# Mutating a minibinder against a Planococcus Rep protein

The starting design was an 85-residue helical minibinder that lay with its third and fourth helices against the target, an initiator Rep protein WH1 domain-containing protein from Planococcus, or possibly one domain of it. All structures and binding outcomes here were predicted in silico from a model's assessment of the interface, and none was measured.

Target sequence: MGVFILEHQIINEGKYMMEIYQGNALTEMEKKIIFIVASLVNKTDQEDQTYELPIDELYRFLELEGLNSHLQFKEIIDELMSKVVEIPREDGGWLMTHWLASVKYIKDTEVIQFTFSSKLMPYFLQLKRYLFNCKS

Starting design: EKRRRIEEEAERFIEELRRRYGPVDEEDERRIRELLAKGGAEALEELLRLARKYAVRVVDPEDEDKLDDAYDFALKYFLAALRAQ

Structure prediction before any mutation:
């Protein structure tokens, strides 16, 4: 039950059917990171869109506290960025990519910048809506 | 101090919800205050569900663009409350 997407997502009424396979299960912390960054996606965003969060707000959202918060965050990001996502293609092939293309800490402004893999961006508005509408 | 700021964001969210979508149940008002004070991923998820609950009273559930509007303003207040913590 902890896997982000295990099954086909069937979108009724002519919406595009999307299927995403996650090879290695995401940890709860990794899911929270994807959730908050995905929540920032707008329908008009470009494939190379950068998303920013002040580090204090991000850590509060993730409930990272204490002297080791920066080290813990960096370790979480390192693990998340190593995990592969597979998207089946309509021609019977496959696309393998990652959730995040980059994560950057900007010390001068104390923000974290995220970019999603450009190959996932076409699916993220749909994914955002699924995450917000899913489950009762 | 910081509790007062979070409470102000919660009241603004409730007022905006009322303005956009009509009367808000007293129990949901209490829950919204709790969620914005708590923060975190589970609180955001529930807050977005509440925003949808009220939006669909006026917005067609299949009008995803207008539902996105509800999610976006709820996120705005959630992040403002998160900043105040």

On binder helix 3, Ala41, Leu44 and Leu48 covered a patch formed by the target's Phe35, Phe61 and Phe132. Helix 4 added hydrophobic contacts through Tyr71, Leu75, Phe78 and Leu82. Its acidic residues paired with the target's Lys43, Lys128 and Arg129, and its Arg83 with the target's Glu57.

All mutations were in the binder. Each variant was built on and compared with the working design, the best one up to that point.

## Phe78 to Tyr

Phe78, on helix 4, rested against the target's Phe61. Changing it to Tyr left predicted binding about the same, and the mutation was not kept. The new ring still met Phe61, so the added hydroxyl seemed to be tolerated without contributing much.

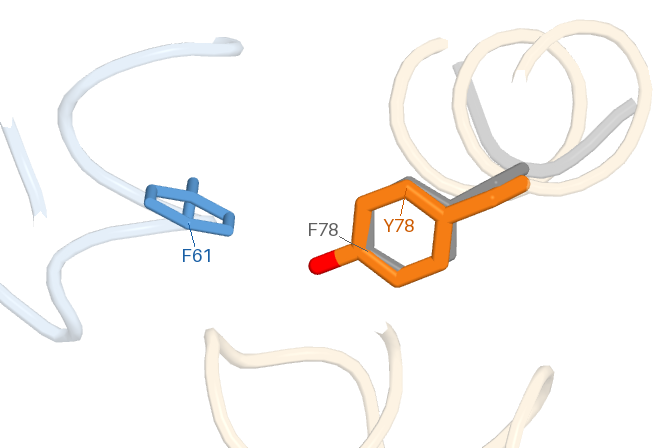
Phe78 to Tyr beside the target's Phe61, with the old side chain in gray, the new one in orange and the target in blue. Dashes in these pictures mark polar contacts in a single prediction; the text follows the consensus of the predictions, so the two can differ.

## Asp72 to Asn

Asp72, on helix 4, formed a salt bridge with the target's Lys128. The Asn variant was a poorer predicted binder and was set aside. It could not be placed reliably on the target. Asn keeps the shape of Asp but drops the charge, which may have mattered in this particular background.

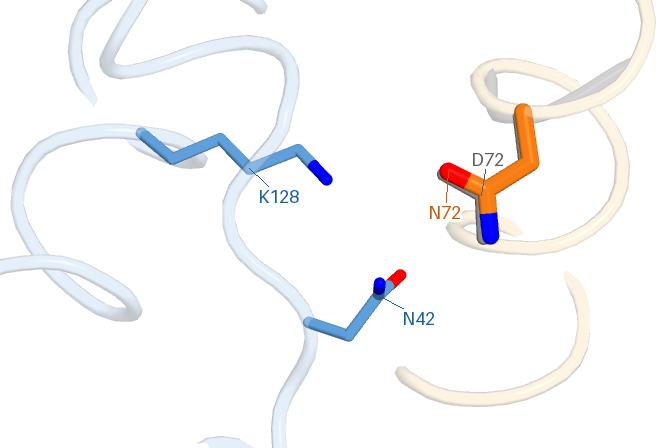
Asp72 to Asn, overlaid on the earlier pose, near the target's Asn42 and Lys128.

## Arg83 to His

Near the end of helix 4, Arg83 lay against the target's Glu57 and paired with its charge. With His there, computed binding went down, so Arg stayed. The binding mode became uncertain. Being shorter and mostly neutral, His probably could not sustain the salt bridge.

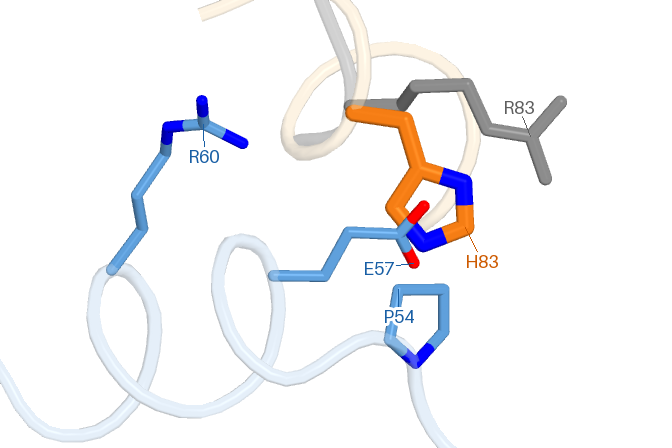
Arg83 to His, overlaid on the earlier pose, with the target's Pro54, Glu57 and Arg60.

## Leu79 to Ser

Leu79, on helix 4, only grazed the target's Ile36, Leu40 and Glu57. Predicted binding was much weaker with Ser, which was discarded. No dependable complex emerged. Although its contacts were light, the leucine may have shielded the two hydrophobic target residues or steadied its own helix.

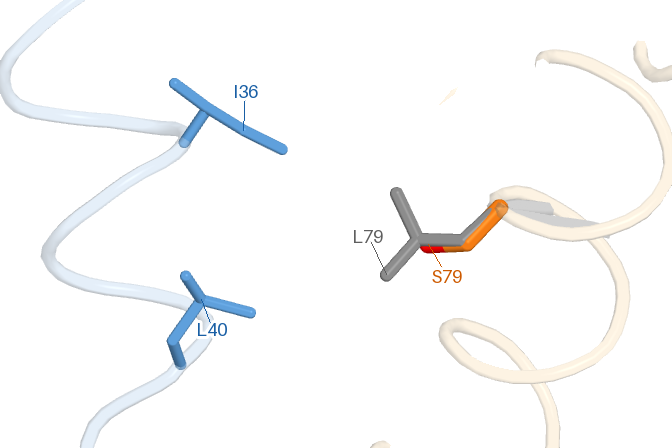
Leu79 to Ser, overlaid on the earlier pose, near the target's Ile36 and Leu40.

## Leu67 to Met

Leu67, on helix 4, had no consistent contact with the target. The Met variant was a far better predicted binder and became the working design. Met67 made no consistent contact either. Elsewhere, the binder's Tyr71 settled against the target's Asn133, and its Asp65 lost a salt bridge to the target's Arg129. These small shifts did not explain so large a gain.

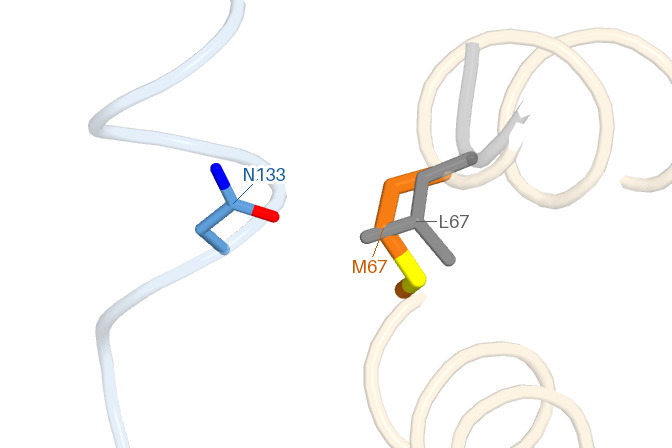
Leu67 to Met with the target's Asn133.

## Tyr71 to Ala

Tyr71, on helix 4, leaned on the target's Phe132 and Asn133, hydrogen bonding to the backbone of the first and to the second as well. Trimming it to Ala was computed to be favorable, and the mutation was carried forward with Met67.

Ala71 still touched Phe132, and the binder's Arg52 and Met67 now reached that ring too. The binder's Ala41 also gained a backbone-to-backbone hydrogen bond with the target's Phe61. Removing the bulky ring probably let both helices sit closer, outweighing the lost hydrogen bonds.

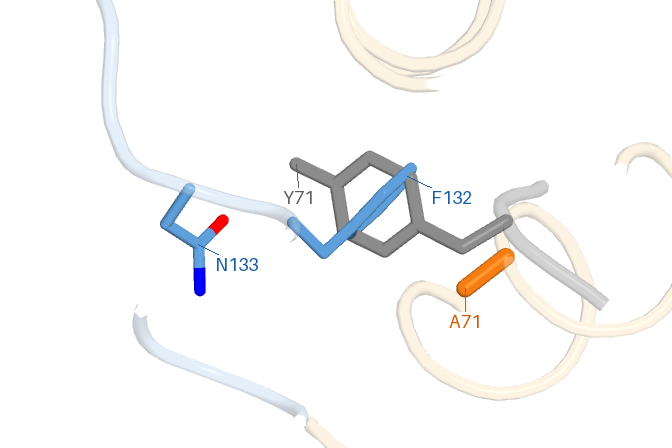
Tyr71 to Ala beside the target's Phe132 and Asn133.

## Leu75 to Glu

Leu75, on helix 4, sat against the target's Ser39. Glu sent computed binding sharply down and was not adopted. The variant had no well-defined placement. With the target's Ile36 and Leu40 nearby, a carboxylate would likely have been stripped of water without finding a charged partner.

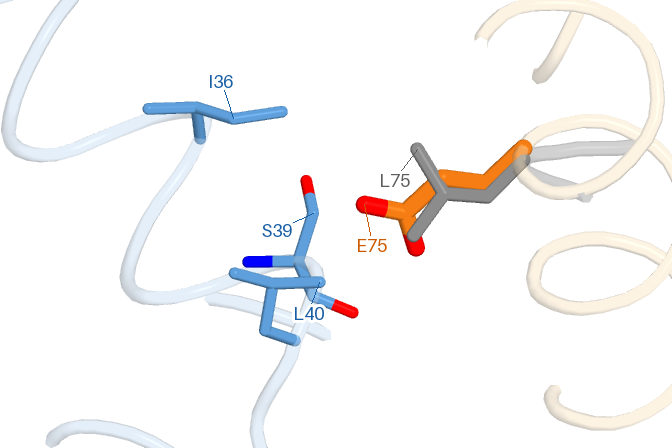
Leu75 to Glu, overlaid on the earlier pose, with the target's Ile36, Ser39 and Leu40.

## Phe78 to Met, Leu79 to Tyr and Arg83 to Tyr

In the working design, these helix 4 residues touched the target's Phe61, Leu53 and Glu57, respectively. The triple variant was a much poorer predicted binder and was dropped. Its position on the target was unresolved. Two new rings may have crowded the end of the helix, but the three effects could not be separated.

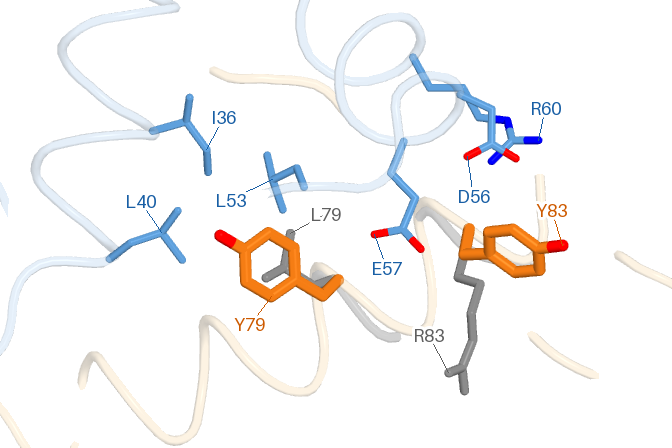
Leu79 to Tyr and Arg83 to Tyr, overlaid on the earlier pose, with target residues including Leu40, Leu53, Glu57 and Arg60.

## Ala41 to Gly

Ala41, on helix 3, nestled against the target's Lys32 and Phe61 and shared a backbone hydrogen bond with Phe61. Gly was computed to be strongly unfavorable, and Ala was retained. Gly41 merely brushed the target's Phe35 and Phe61, and the hydrogen bond was gone. The methyl group probably filled a small hollow, and glycine may also have loosened the helix.

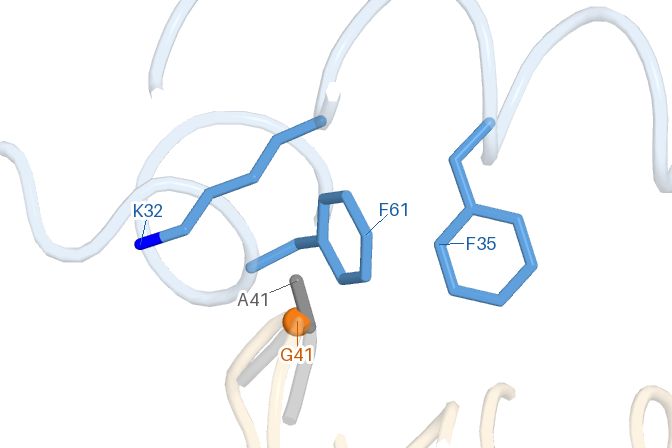
Ala41 to Gly with the target's Lys32, Phe35 and Phe61.

## Asp65 to Gly, Ala71 to Gln and Leu82 to Phe

Along helix 4, Asp65 paired with the target's Lys43 and Ala71 touched its Phe132. Leu82 lay across the target's Glu57, Arg60 and Phe61, with a backbone hydrogen bond to Arg60. Together the mutations made predicted binding far weaker, and none was kept. No trustworthy pose was found. The lost charge pair or the added bulk at either of the other sites could have been responsible.

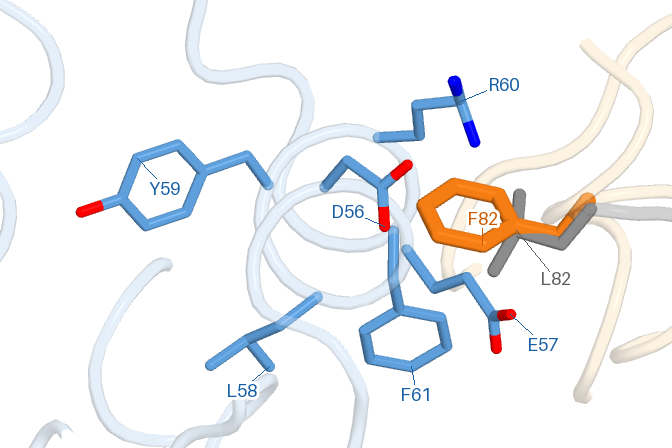
Leu82 to Phe, overlaid on the earlier pose, beside the target's Asp56 through Phe61.

## Ala41 to Gln

Ala41 still held its place against the target's Lys32 and Phe61. The Gln variant was far inferior by the score and was rejected. It did not settle into a clear binding mode. A long polar side chain probably did not fit where the two backbones met. Taken with the Gly result, this suggested a site sized for a methyl group.

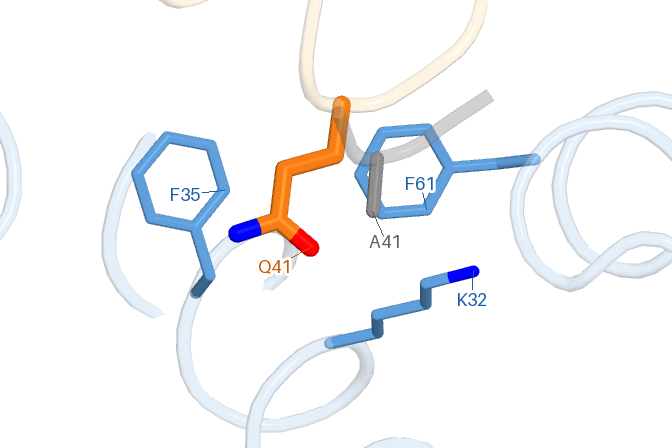
Ala41 to Gln with the target's Lys32, Phe35 and Phe61.

## Asp69 to Glu, Asp72 to Asn and Leu75 to Ile

On helix 4, Asp69 had no regular target partner, Asp72 formed its salt bridge to the target's Lys128, and Leu75 touched the target's Ser39. Computed binding went up, and all three mutations joined the working design.

Glu69 stayed clear of the target, Ile75 kept the Ser39 contact, and Asn72 hydrogen bonded to both Asn42 and Lys128 of the target. No single mutation could be credited. Asn72 had been unfavorable alone in the starting design, so its value apparently depended on its surroundings. Glu69 or Ile75, or the earlier Met67 and Ala71, may have made the difference.

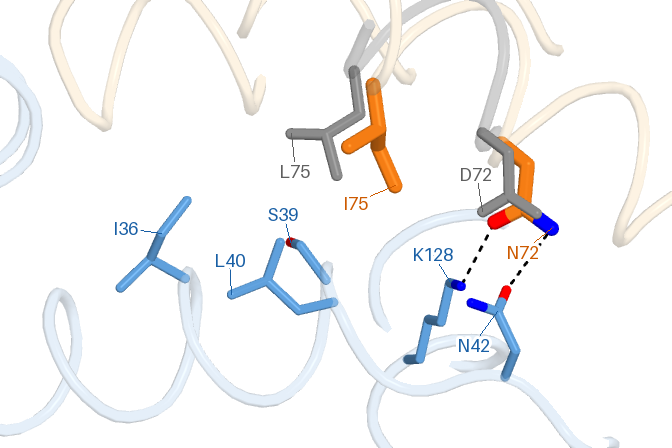
Asp72 to Asn and Leu75 to Ile with the target's Ile36, Ser39, Leu40, Asn42 and Lys128.

## Arg83 to Tyr

Arg83 lay against the target's Glu57 and formed a salt bridge with it. Tyr alone gave a far poorer predicted binder and was not carried forward. The complex could not be modelled with confidence. As with His, a ring had replaced a long, flexible cation, which pointed to a need for both charge and reach.

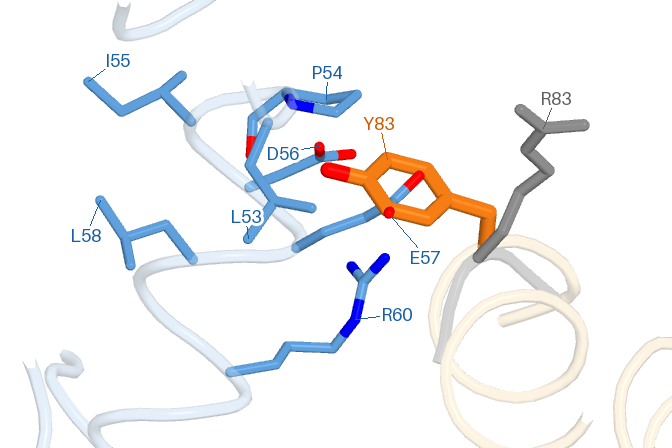
Arg83 to Tyr, overlaid on the earlier pose, beside the target's Leu53 through Leu58 and Arg60.

## Arg49 to Ser

Arg49, on helix 3, hydrogen bonded to Ser136, the last residue of the target chain. Ser made little difference to computed binding, and the working design kept Arg. Ser49 scarcely reached Ser136. A hydrogen bond to an exposed and probably mobile chain end seemed to be worth little.

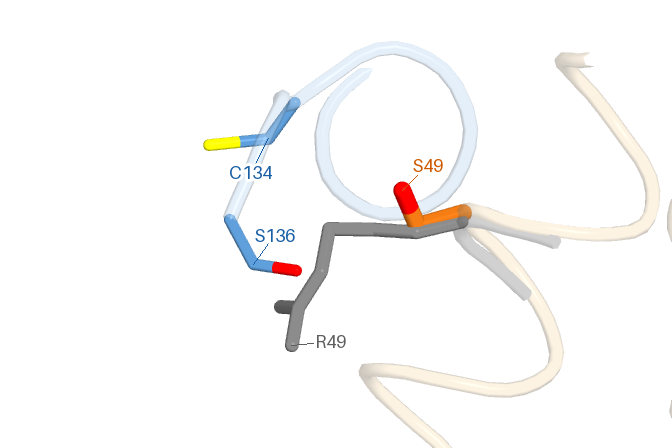
Arg49 to Ser near the target's Cys134 and Ser136.

## Ile75 to Asn, Leu79 to Ile and Leu82 to Lys

On helix 4, Ile75 touched the target's Ser39, while Leu79 skimmed its Ile36, Leu40, Leu53 and Glu57. Leu82 rested on the target's Glu57 and Arg60, keeping the backbone hydrogen bond to the latter. The combination was computed to be highly unfavorable and was abandoned. Its placement was uncertain. Two hydrophobic side chains had turned polar, and Lys82 may have been repelled by Arg60, though neither effect was isolated.

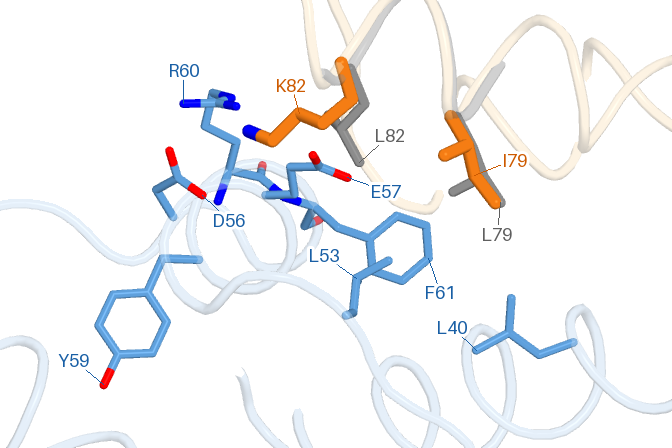
Leu79 to Ile and Leu82 to Lys, overlaid on the earlier pose, with target residues including Leu40, Leu53, Glu57, Arg60 and Phe61.

## Glu45 to Leu, Asp65 to Phe and Arg83 to Ala

Glu45, on helix 3, lay against the target's Phe35, while Asp65 and Arg83 formed salt bridges with the target's Lys43 and Glu57. Predicted binding was much weaker for this variant, so the working design stood.

Leu45 touched the target's Leu131 instead, and Phe65 found no lasting partner. Ala83 still met Glu57 and made a backbone hydrogen bond to the target's Arg60. The binder's Ala41 gained contact with Phe35 but lost its hydrogen bond to Phe61. Losing that bond and both salt bridges plausibly outweighed the new contacts, although each mutation's share was unknown.

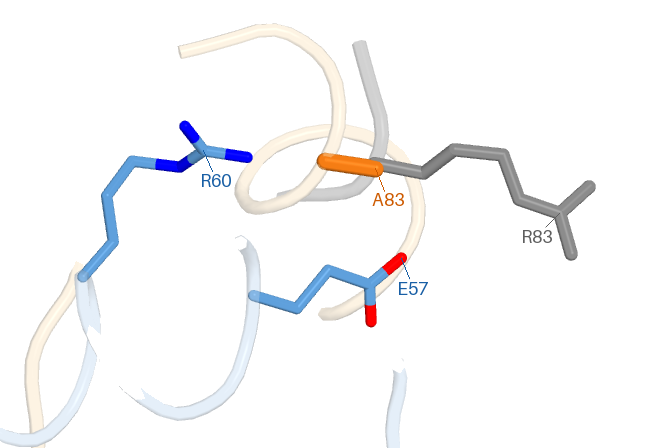
Arg83 to Ala with the target's Glu57 and Arg60.

## Leu44 to Tyr, Ala70 to Val and Gln85 to Ser

Leu44, on helix 3, contacted the target's Phe35 and Phe61. Ala70, on helix 4, touched the target's Phe132, and the terminal Gln85 lay against its Arg60. Computed binding fell steeply, and these mutations were left out. No clear pose remained. Larger residues at 44 and 70 may have pushed the helices off the aromatic patch, but neither was tested alone.

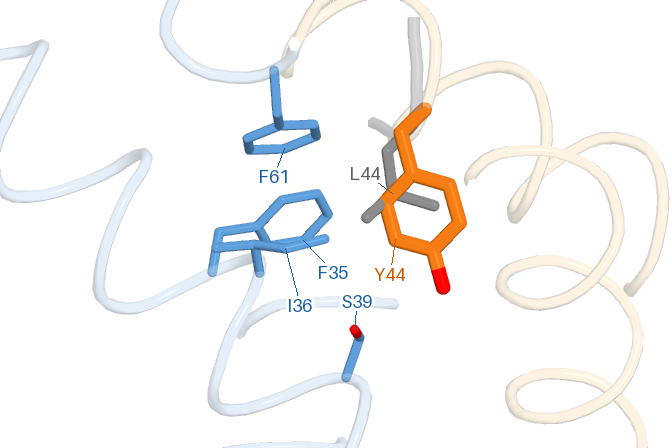
Leu44 to Tyr with the target's Phe35, Ile36, Ser39 and Phe61.

## The final design and the target's preferences

The best design carried Leu67 to Met, Asp69 to Glu, Tyr71 to Ala, Asp72 to Asn and Leu75 to Ile, all on helix 4. It was a far better predicted binder than the start, with a confidently modelled interface.

Final design: EKRRRIEEEAERFIEELRRRYGPVDEEDERRIRELLAKGGAEALEELLRLARKYAVRVVDPEDEDKMDEAANFAIKYFLAALRAQ

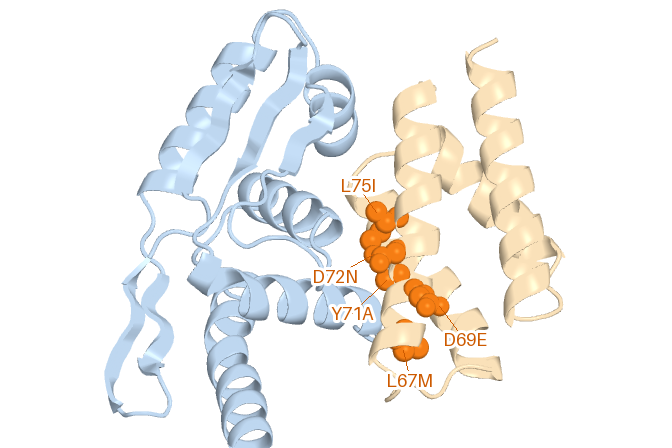
The whole final complex, with the target in pale blue, the binder in pale orange and the side chains that differ from the start as orange spheres.

The predictions favored a close hydrophobic fit over the target's three phenylalanines. The binder's Ala41, Leu44, Leu48 and Phe78 covered Phe35 and Phe61, with Ala preferred at 41 over both a smaller and a larger residue. Around the target's Phe132, they favored Met at binder position 67 and a small side chain at 71. Nonpolar residues were preferred at binder positions 75 and 79, and probably at 82, which changed only in combinations.

Polar contacts bordered this patch. The predictions favored a long cation at binder position 83 for the target's Glu57. The best design also kept acids at 64, 65 and 68 facing the target's Lys43 and Arg129, though none was tested alone. Asn72 served the target's Asn42 and Lys128, but was favored only alongside other mutations. Binder positions 49 and 78 tolerated Ser and Tyr, respectively.

The changes to avoid, by these predictions, were Gly or Gln at binder position 41, a large ring at 71, an acid at 75, a small polar residue at 79 and an aromatic ring in place of Arg83.